# Designing a minibinder against a ferritin-like domain-containing protein

Target, a ferritin-like domain-containing protein: MMIKDAQELFMRLLSETNSAEKQMTRALPKMARAADDEKLVEAFQHHLEETQGQLERLEQAADSIPDIRIKRLKSHAMESLIQEGEELIDSTEKGPVRDAGLIAAAQKVEHFEIAAYGTLCELAEQLGHTKAKEILAETLKEEKSTDDKLSKLAKQNINRKAG

Starting binder: HLSDDEVKEAARRLFEQLPYYVAAYEAQELIGENGASDDAVNEFMDRFEAFLKEATGGEDIDQVDDDPELRAIMLEAANEFIDENLDEALNQ

Folding the sequences together gives this model.
């Protein structure tokens, strides 16, 4: 597919981000079940609730723009990140080592989403999609907050004996 | 707890009535609420999704909802896997 301008790039990235959020809806419960530390379990469960709201915001953002609709485009990057997390679970037992791996996997996901929503917000601004930018900026803030929370959990987990 | 047959029927209805990604989330909760350990839920869902991807040609399972022929194949595979494997998951 040829991407010829910023509007086509925006629609493609919006659609791929929608795919990523759907994939996260299925993955976060599995991560929560695999995690050992109760605070990590709670972080995954809370982010699942946020992800459900983020899917709604993606539709709202698309609805705010004439001639934009979410297309059926898969996020291959998110699929790969989730697969790495599943392989980590399969290679470990429940405990601090698995938790460290889960936090690492989750932070990669959050950085992917921060980049995606940051780009969407910038493109929405440049294209004059003010309402869409406002909606998507709320999600960007949520992803940054989740990344900060995971960083704190990583520091706490490093202070536990692995294994 | 629902009986094993009641859980199977409930799971089947989730996939029949909802988009795949919603149904998959709801099914995980249903199975866990009705006796499966955390590891059993995760193992069941990993095998389930792999089975469905194979049956539908290895495509993105979330995109199956938009193709009636692929969705019919997915639903038939889902029913088969649930019927054959859910009992074991509920007892682990």

All structures and effects on binding described here are computed predictions, not measurements.

## 1. Q28W + D60H

Incorporating Q28W + D60H is predicted to reduce affinity sharply, so the starting binder remains the reference, the best design so far. Binder Q28, in helix 2, hydrogen-bonds to the target's R26 backbone and R33, and lies against P29 and R33. Binder loop residue D60 rests on target K74. The mutant has no reliable placement on the target. Tryptophan probably cannot reproduce the glutamine's hydrogen bonds, but either mutation could be responsible.

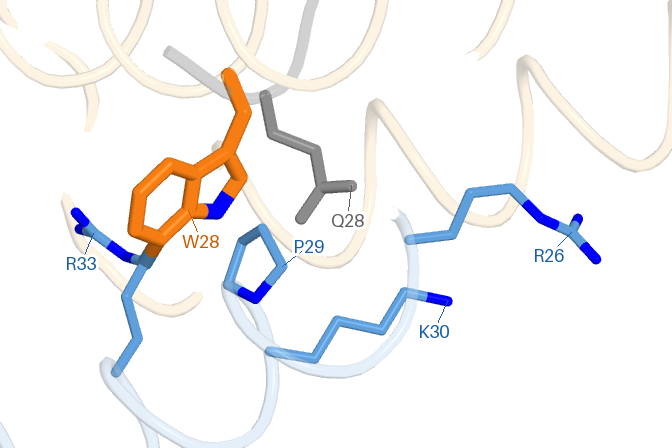
Binder Q28W beside target R26, P29, K30 and R33, with the old side chain in gray, the new one in orange and target residues in blue. Only one of the repeated predictions is pictured each time, with dashes for its possible hydrogen bonds; only those that persist from model to model count as bonds in the text.

## 2. D38I + D62N

The binder with D38I + D62N is a much weaker predicted hit than the reference and is set aside. Binder D38, in helix 3, forms a salt bridge with target K94 and touches R33. Binder D62, in the loop, pairs with target R26 and touches K22. Removing two acids that face basic residues plausibly explains why no dependable complex emerges, though their effects cannot be separated here.

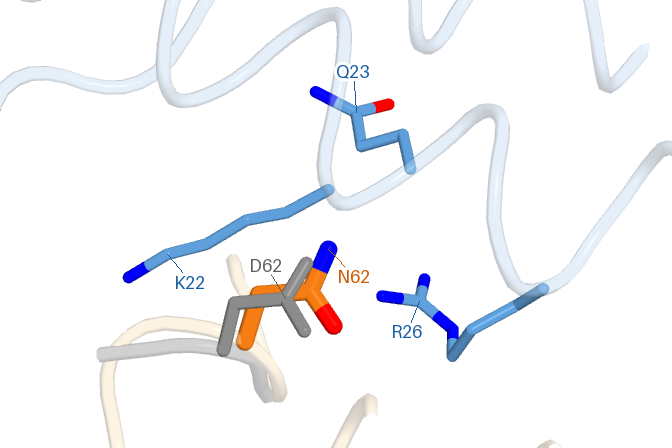
Binder D62N, laid onto the reference pose, with target K22, Q23 and R26.

## 3. D46E

D46E renders the binder less sticky toward the target in the prediction, so it is not kept. Binder D46, in helix 3, forms a salt bridge with target K30 while sitting near the acidic E86 and D90. The longer glutamate loses that bridge and stays close to target D90, apparently keeping repulsion without the compensating attraction.

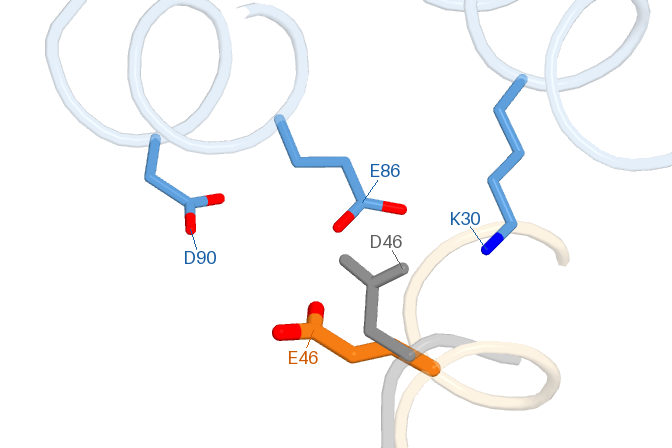
Binder D46E with target K30, E86 and D90.

## 4. Y21G

When Y21G is introduced into the reference, predicted binding is greatly weakened, and the mutation is dropped. The ring of binder Y21, in helix 2, lies across target K22, T25 and L55. With glycine, the binder finds no convincing position. Glycine removes the whole packing surface and tends to destabilize helices, and both may contribute.

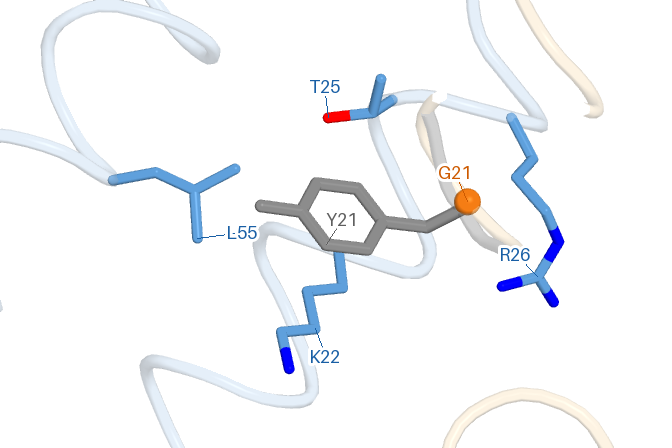
Binder Y21G, laid onto the reference pose, with target K22, T25, R26 and L55.

## 5. Y25A

Incorporating Y25A is predicted to boost affinity, and this variant becomes the reference. The tyrosine in binder helix 2 touches target P29 and L48, whereas alanine touches T25 and P29. Elsewhere, binder Q63 gains a hydrogen bond to target K22, while binder N42 and D66 lose packing against target R33 and R72, respectively. A small, helix-friendly side chain may let helix 2 settle more comfortably against the target.

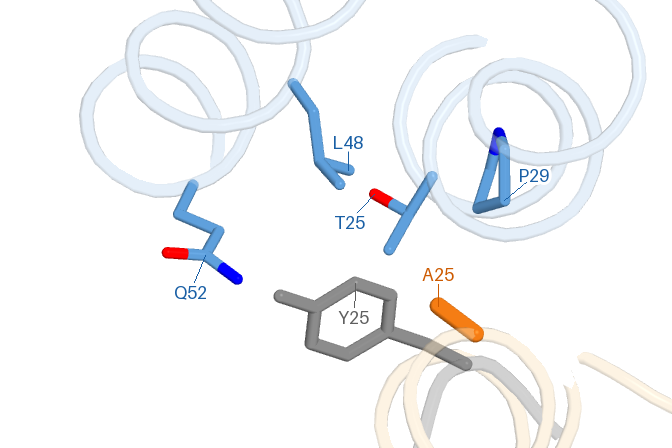
Binder Y25A with target T25, P29, L48 and Q52.

## 6. I61F + D62Y

The binder with I61F + D62Y is a far weaker hit by prediction, and the reference stands. In the binder's loop, I61 has no consistent target contact, while D62 touches target K22 and R26 and forms a salt bridge with R26. No trustworthy complex is obtained for the mutant. Losing the charge pair is one likely cost, and two new aromatic rings may also distort the loop.

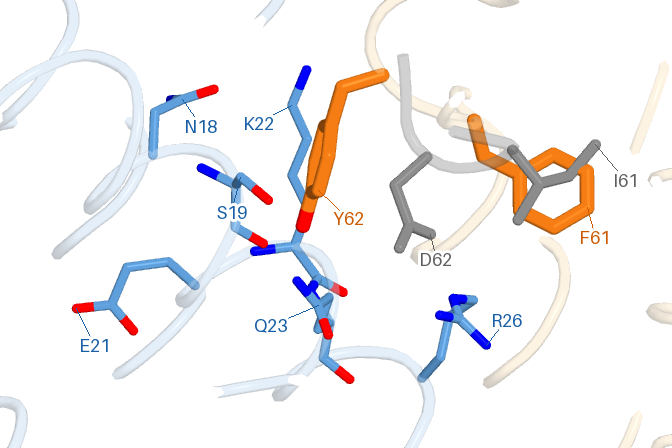
Binder I61F + D62Y, laid onto the reference pose, with target N18, S19, E21, K22, Q23 and R26.

## 7. N42D

N42D is expected to make the binder stickier toward the target and is carried into the reference. Position 42 of binder helix 3 keeps its packing against target K30, while its hydrogen bond to R33 becomes a salt bridge. Binder D66 also regains contact with target R72. Aspartate has nearly the shape of asparagine, so it likely adds attraction to this basic patch without disturbing the fit.

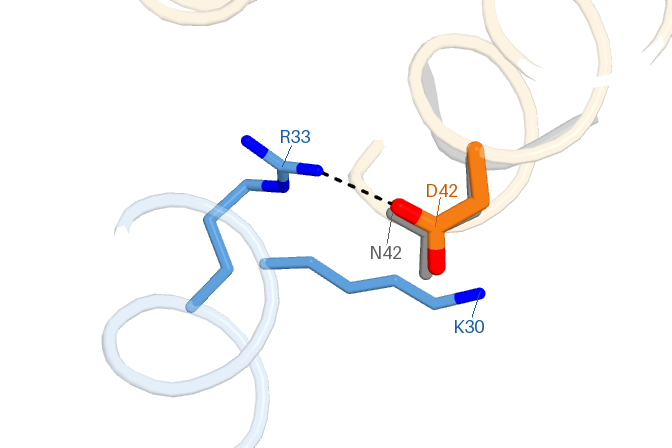
Binder N42D with target K30 and R33.

## 8. Q28Y + Q63A

When Q28Y + Q63A is introduced, modelled binding is greatly weakened, so neither mutation is retained. Binder Y28 lies against target P29, K30 and R33 but lacks the glutamine's hydrogen bonds to R26 and R33. In the binder's loop, A63 still touches target R72 but cannot hydrogen-bond to K22.

Binder G32 and A36 gain backbone hydrogen bonds to target R33, yet binder V41 loses its packing there and D42 its salt bridge. The polar network around R33 seems hard to replace, although the loss at position 63 may matter too.

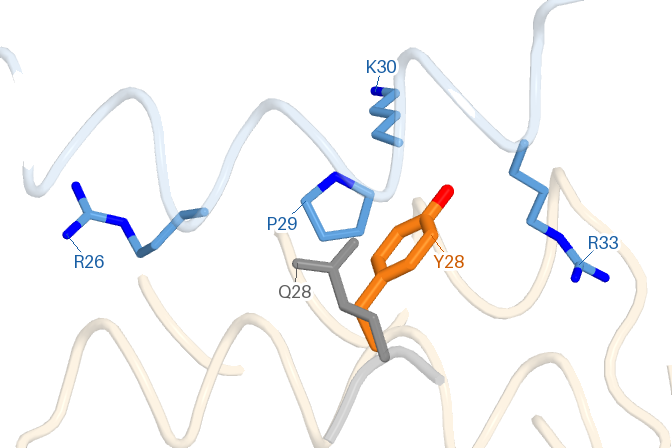
Binder Q28Y with target R26, P29, K30 and R33.

## 9. E49D

Incorporating E49D is predicted to cut affinity steeply, leaving the reference unchanged. Binder E49, in helix 3, forms a salt bridge with target R26. Aspartate preserves the charge, yet the complex can no longer be placed with confidence. Its shorter side chain may hold the charge in an awkward spot, and it suits helices less well, but the contacts do not settle the cause.

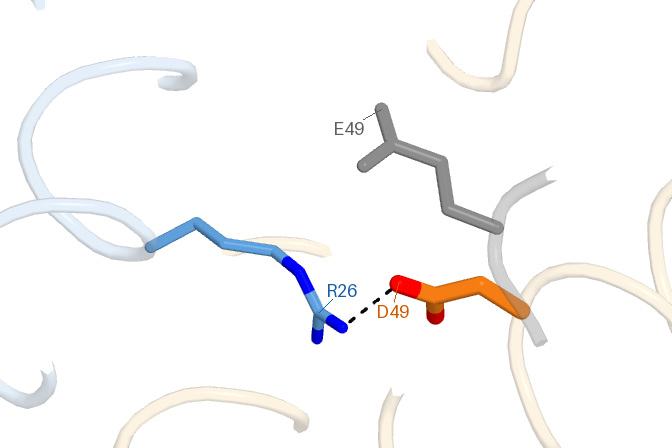
Binder E49D with target R26.

## 10. D60N

The binder with D60N is a weaker predicted hit and is not adopted. Both side chains at this loop position rest on target K74. Binder D62 gains contact with target Q23 and binder Q63 hydrogen-bonds to the target's L73 backbone, but binder Y21 leaves target R26 and binder D67 loses a salt bridge with target R72. The acid may help position the loop among these basic residues.

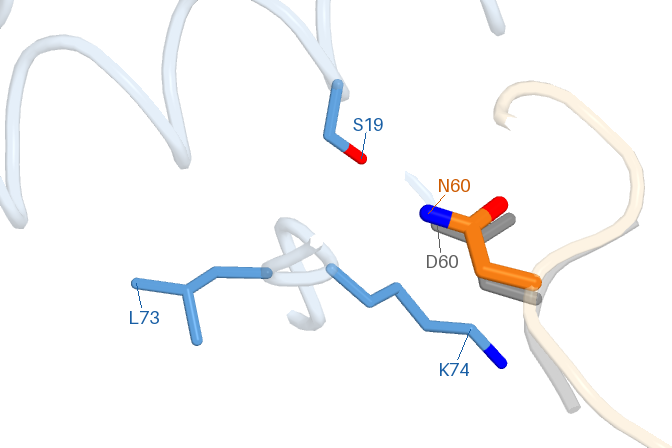
Binder D60N with target S19, L73 and K74.

## 11. E49Q + L70E

E49Q + L70E renders the binder stickier in the prediction, and both mutations enter the reference. Binder Q49 exchanges the salt bridge with target R26 for a hydrogen bond and packing. In binder helix 4, L70 has no lasting target contact, whereas E70 forms a salt bridge with target R72.

Binder Q63 also gains packing on target S19 and K22, while binder Y20 and Y21 lose theirs on target R26. The new charge pair is an appealing explanation, but this step cannot divide the credit.

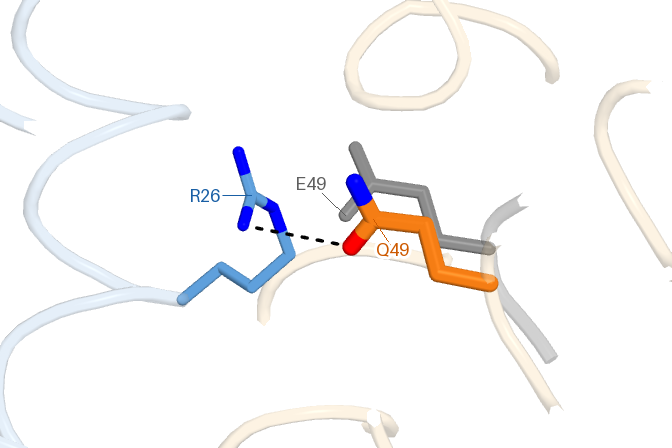
Binder E49Q with target R26.

## 12. D46E + Q49A

When D46E + Q49A is introduced, predicted binding is essentially unchanged, and the reference is kept. Binder D46 by now only grazes target K30, and E46 has no regular contact, which may explain why this mutation seems more tolerable than in step 3. Binder A49 gives up the hydrogen bond and packing with target R26. Unless the two effects cancel, that contact is dispensable, so lost reach alone is unlikely to explain step 9.

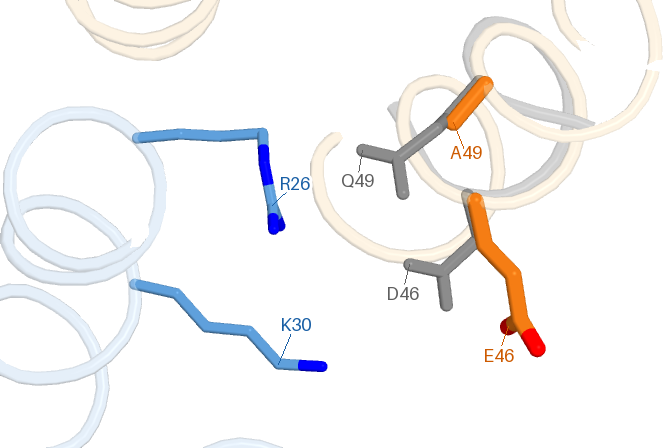
Binder D46E + Q49A with target R26 and K30.

## 13. V41K

Incorporating V41K is expected to reduce affinity greatly, and it is discarded. Binder V41, in helix 3, sits against target R33. Lysine still touches that arginine but brings a positive charge next to it. Binder Q28 loses its hydrogen bond to the target's R26 backbone and its contact with P29, and binder A25 leaves target T25. Repulsion and added length probably push neighboring helix 2 out of place.

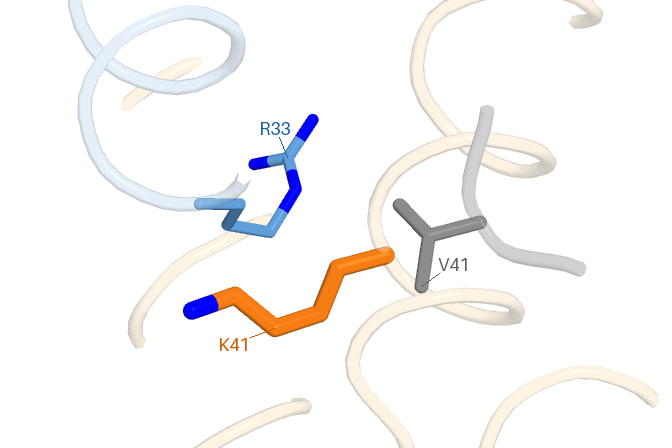
Binder V41K with target R33.

## 14. Q63Y + D67Y

The binder with Q63Y + D67Y is a much weaker modelled hit, so the reference holds. Binder Q63 touches target S19, K22 and R72, with hydrogen bonds to K22, R72 and the L73 backbone. Y63 instead hydrogen-bonds to target N18 and the backbones of S15, K71 and L73, abandoning K22. Its loop neighbor Y67 lies against target R72, which D67 only brushes.

Despite the new contacts, binder D66 loses its salt bridge with target K22, and binder K53 approaches the like-charged target K74. The two rings may shift the loop and spoil its charge matching.

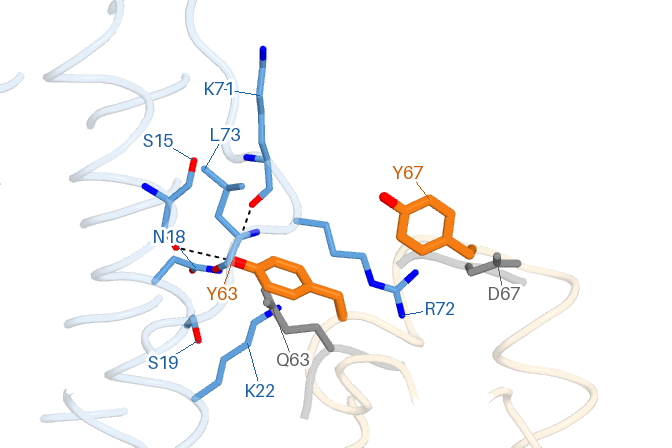
Binder Q63Y + D67Y with target S15, N18, S19, K22, K71, R72 and L73.

## 15. E70Y

E70Y makes the binder less sticky by prediction and is not carried forward. The salt bridge from binder E70 to target R72 gives way to a glancing tyrosine contact. Binder D66 also loses packing on that arginine, and binder E59 loses its backbone hydrogen bond to target K74. This supports the idea that an acid at position 70 helps secure this end of the interface.

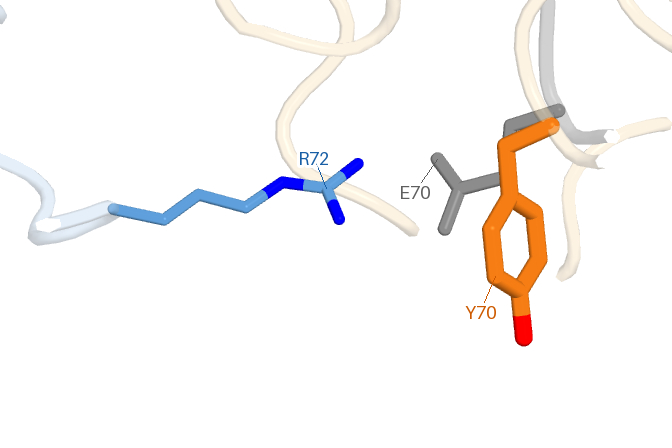
Binder E70Y with target R72.

## 16. D62N

When D62N is introduced alone, predicted binding is weakened, and the reference keeps its aspartate. Binder D62 lies against target Q23 and R26 and forms a salt bridge with R26, whereas asparagine only skims K22, Q23 and R26. Binder Y20 gains a hydrogen bond to target R26, but binder Q63 loses its bond to target K22. Since the shape hardly changes, the charge likely matters, consistent with steps 2 and 6.

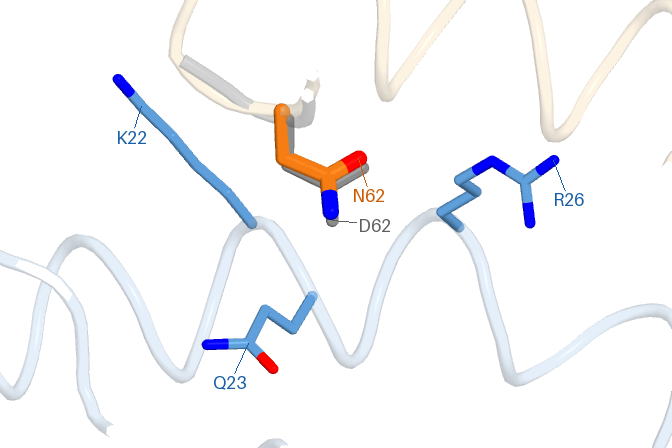
Binder D62N with target K22, Q23 and R26.

## 17. E59K

Incorporating E59K is predicted to lower affinity, so it is left out. Binder E59, in the loop, hydrogen-bonds through its backbone to target K74, while K59 makes no persistent contact. Binder Q63 and D66 also lose interactions with target K22. Lysine has the same backbone, so the effect is probably indirect, with the reversed charge steering the loop away from a basic surface.

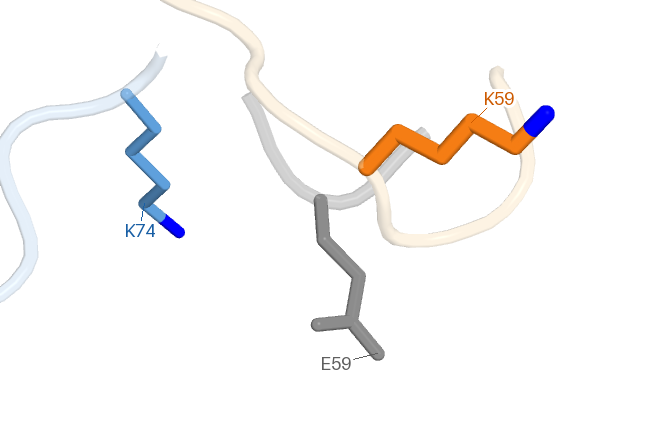
Binder E59K with target K74.

## 18. Y21L

The binder with Y21L is a far weaker predicted hit and is not kept. Binder Y21 still spans target K22, T25 and L55 in the reference, and leucine yields no credible bound arrangement. Leucine is hydrophobic and favors helices, so together with step 4 this suggests that the site needs the tyrosine's broad ring, and perhaps its hydroxyl.

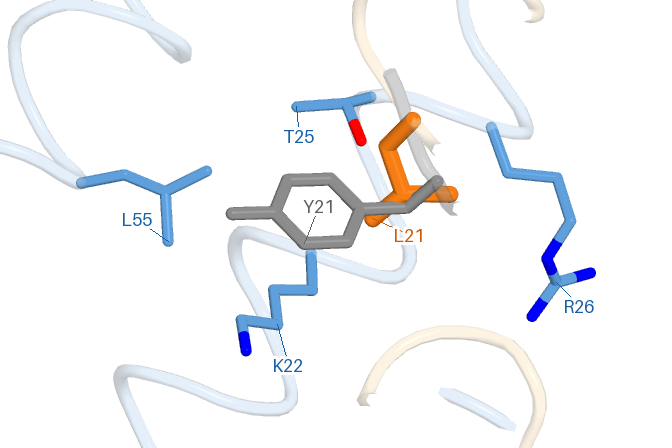
Binder Y21L, laid onto the reference pose, with target K22, T25, R26 and L55.

## What this target wants from a binder

The best design carries Y25A + N42D + E49Q + L70E. It is predicted to bind far better than the starting binder, with a confidently modelled interface.

Final binder: HLSDDEVKEAARRLFEQLPYYVAAAEAQELIGENGASDDAVDEFMDRFQAFLKEATGGEDIDQVDDDPEERAIMLEAANEFIDENLDEALNQ

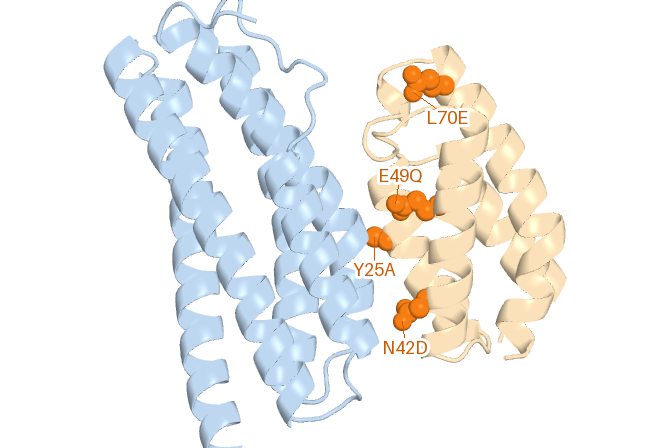
The whole final complex, with the target in pale blue, the binder in pale orange and side chains that differ from the start as orange spheres.

The predictions favor an acidic binder face against the target's many lysines and arginines. Binder D42 pairs with target R33, D62 with R26 and E70 with R72, and single mutations support each of these acids. Binder D38 and D66 add salt bridges to target K94 and K22, though neither is tested alone. Near target K74, acids are preferred at binder positions 59 and 60.

Between these charge pairs, the predictions favor a precise fit: tyrosine at binder position 21 over target K22, T25 and L55, a small residue at 25 against target T25 and P29, and compact, uncharged valine at 41 beside target R33. Glutamines at binder positions 28 and 63 supply hydrogen bonds and appear worth keeping, although both are changed only alongside other mutations. Binder position 49 accepts glutamine and apparently alanine.

The predictions disfavor lysine at binder positions 41 and 59, aspartate at 49, and aromatic rings in place of the polar contacts at 28, 62, 63 and 70. Even a mutation that preserves charge or hydrophobicity can lower predicted affinity when it changes the side chain's shape.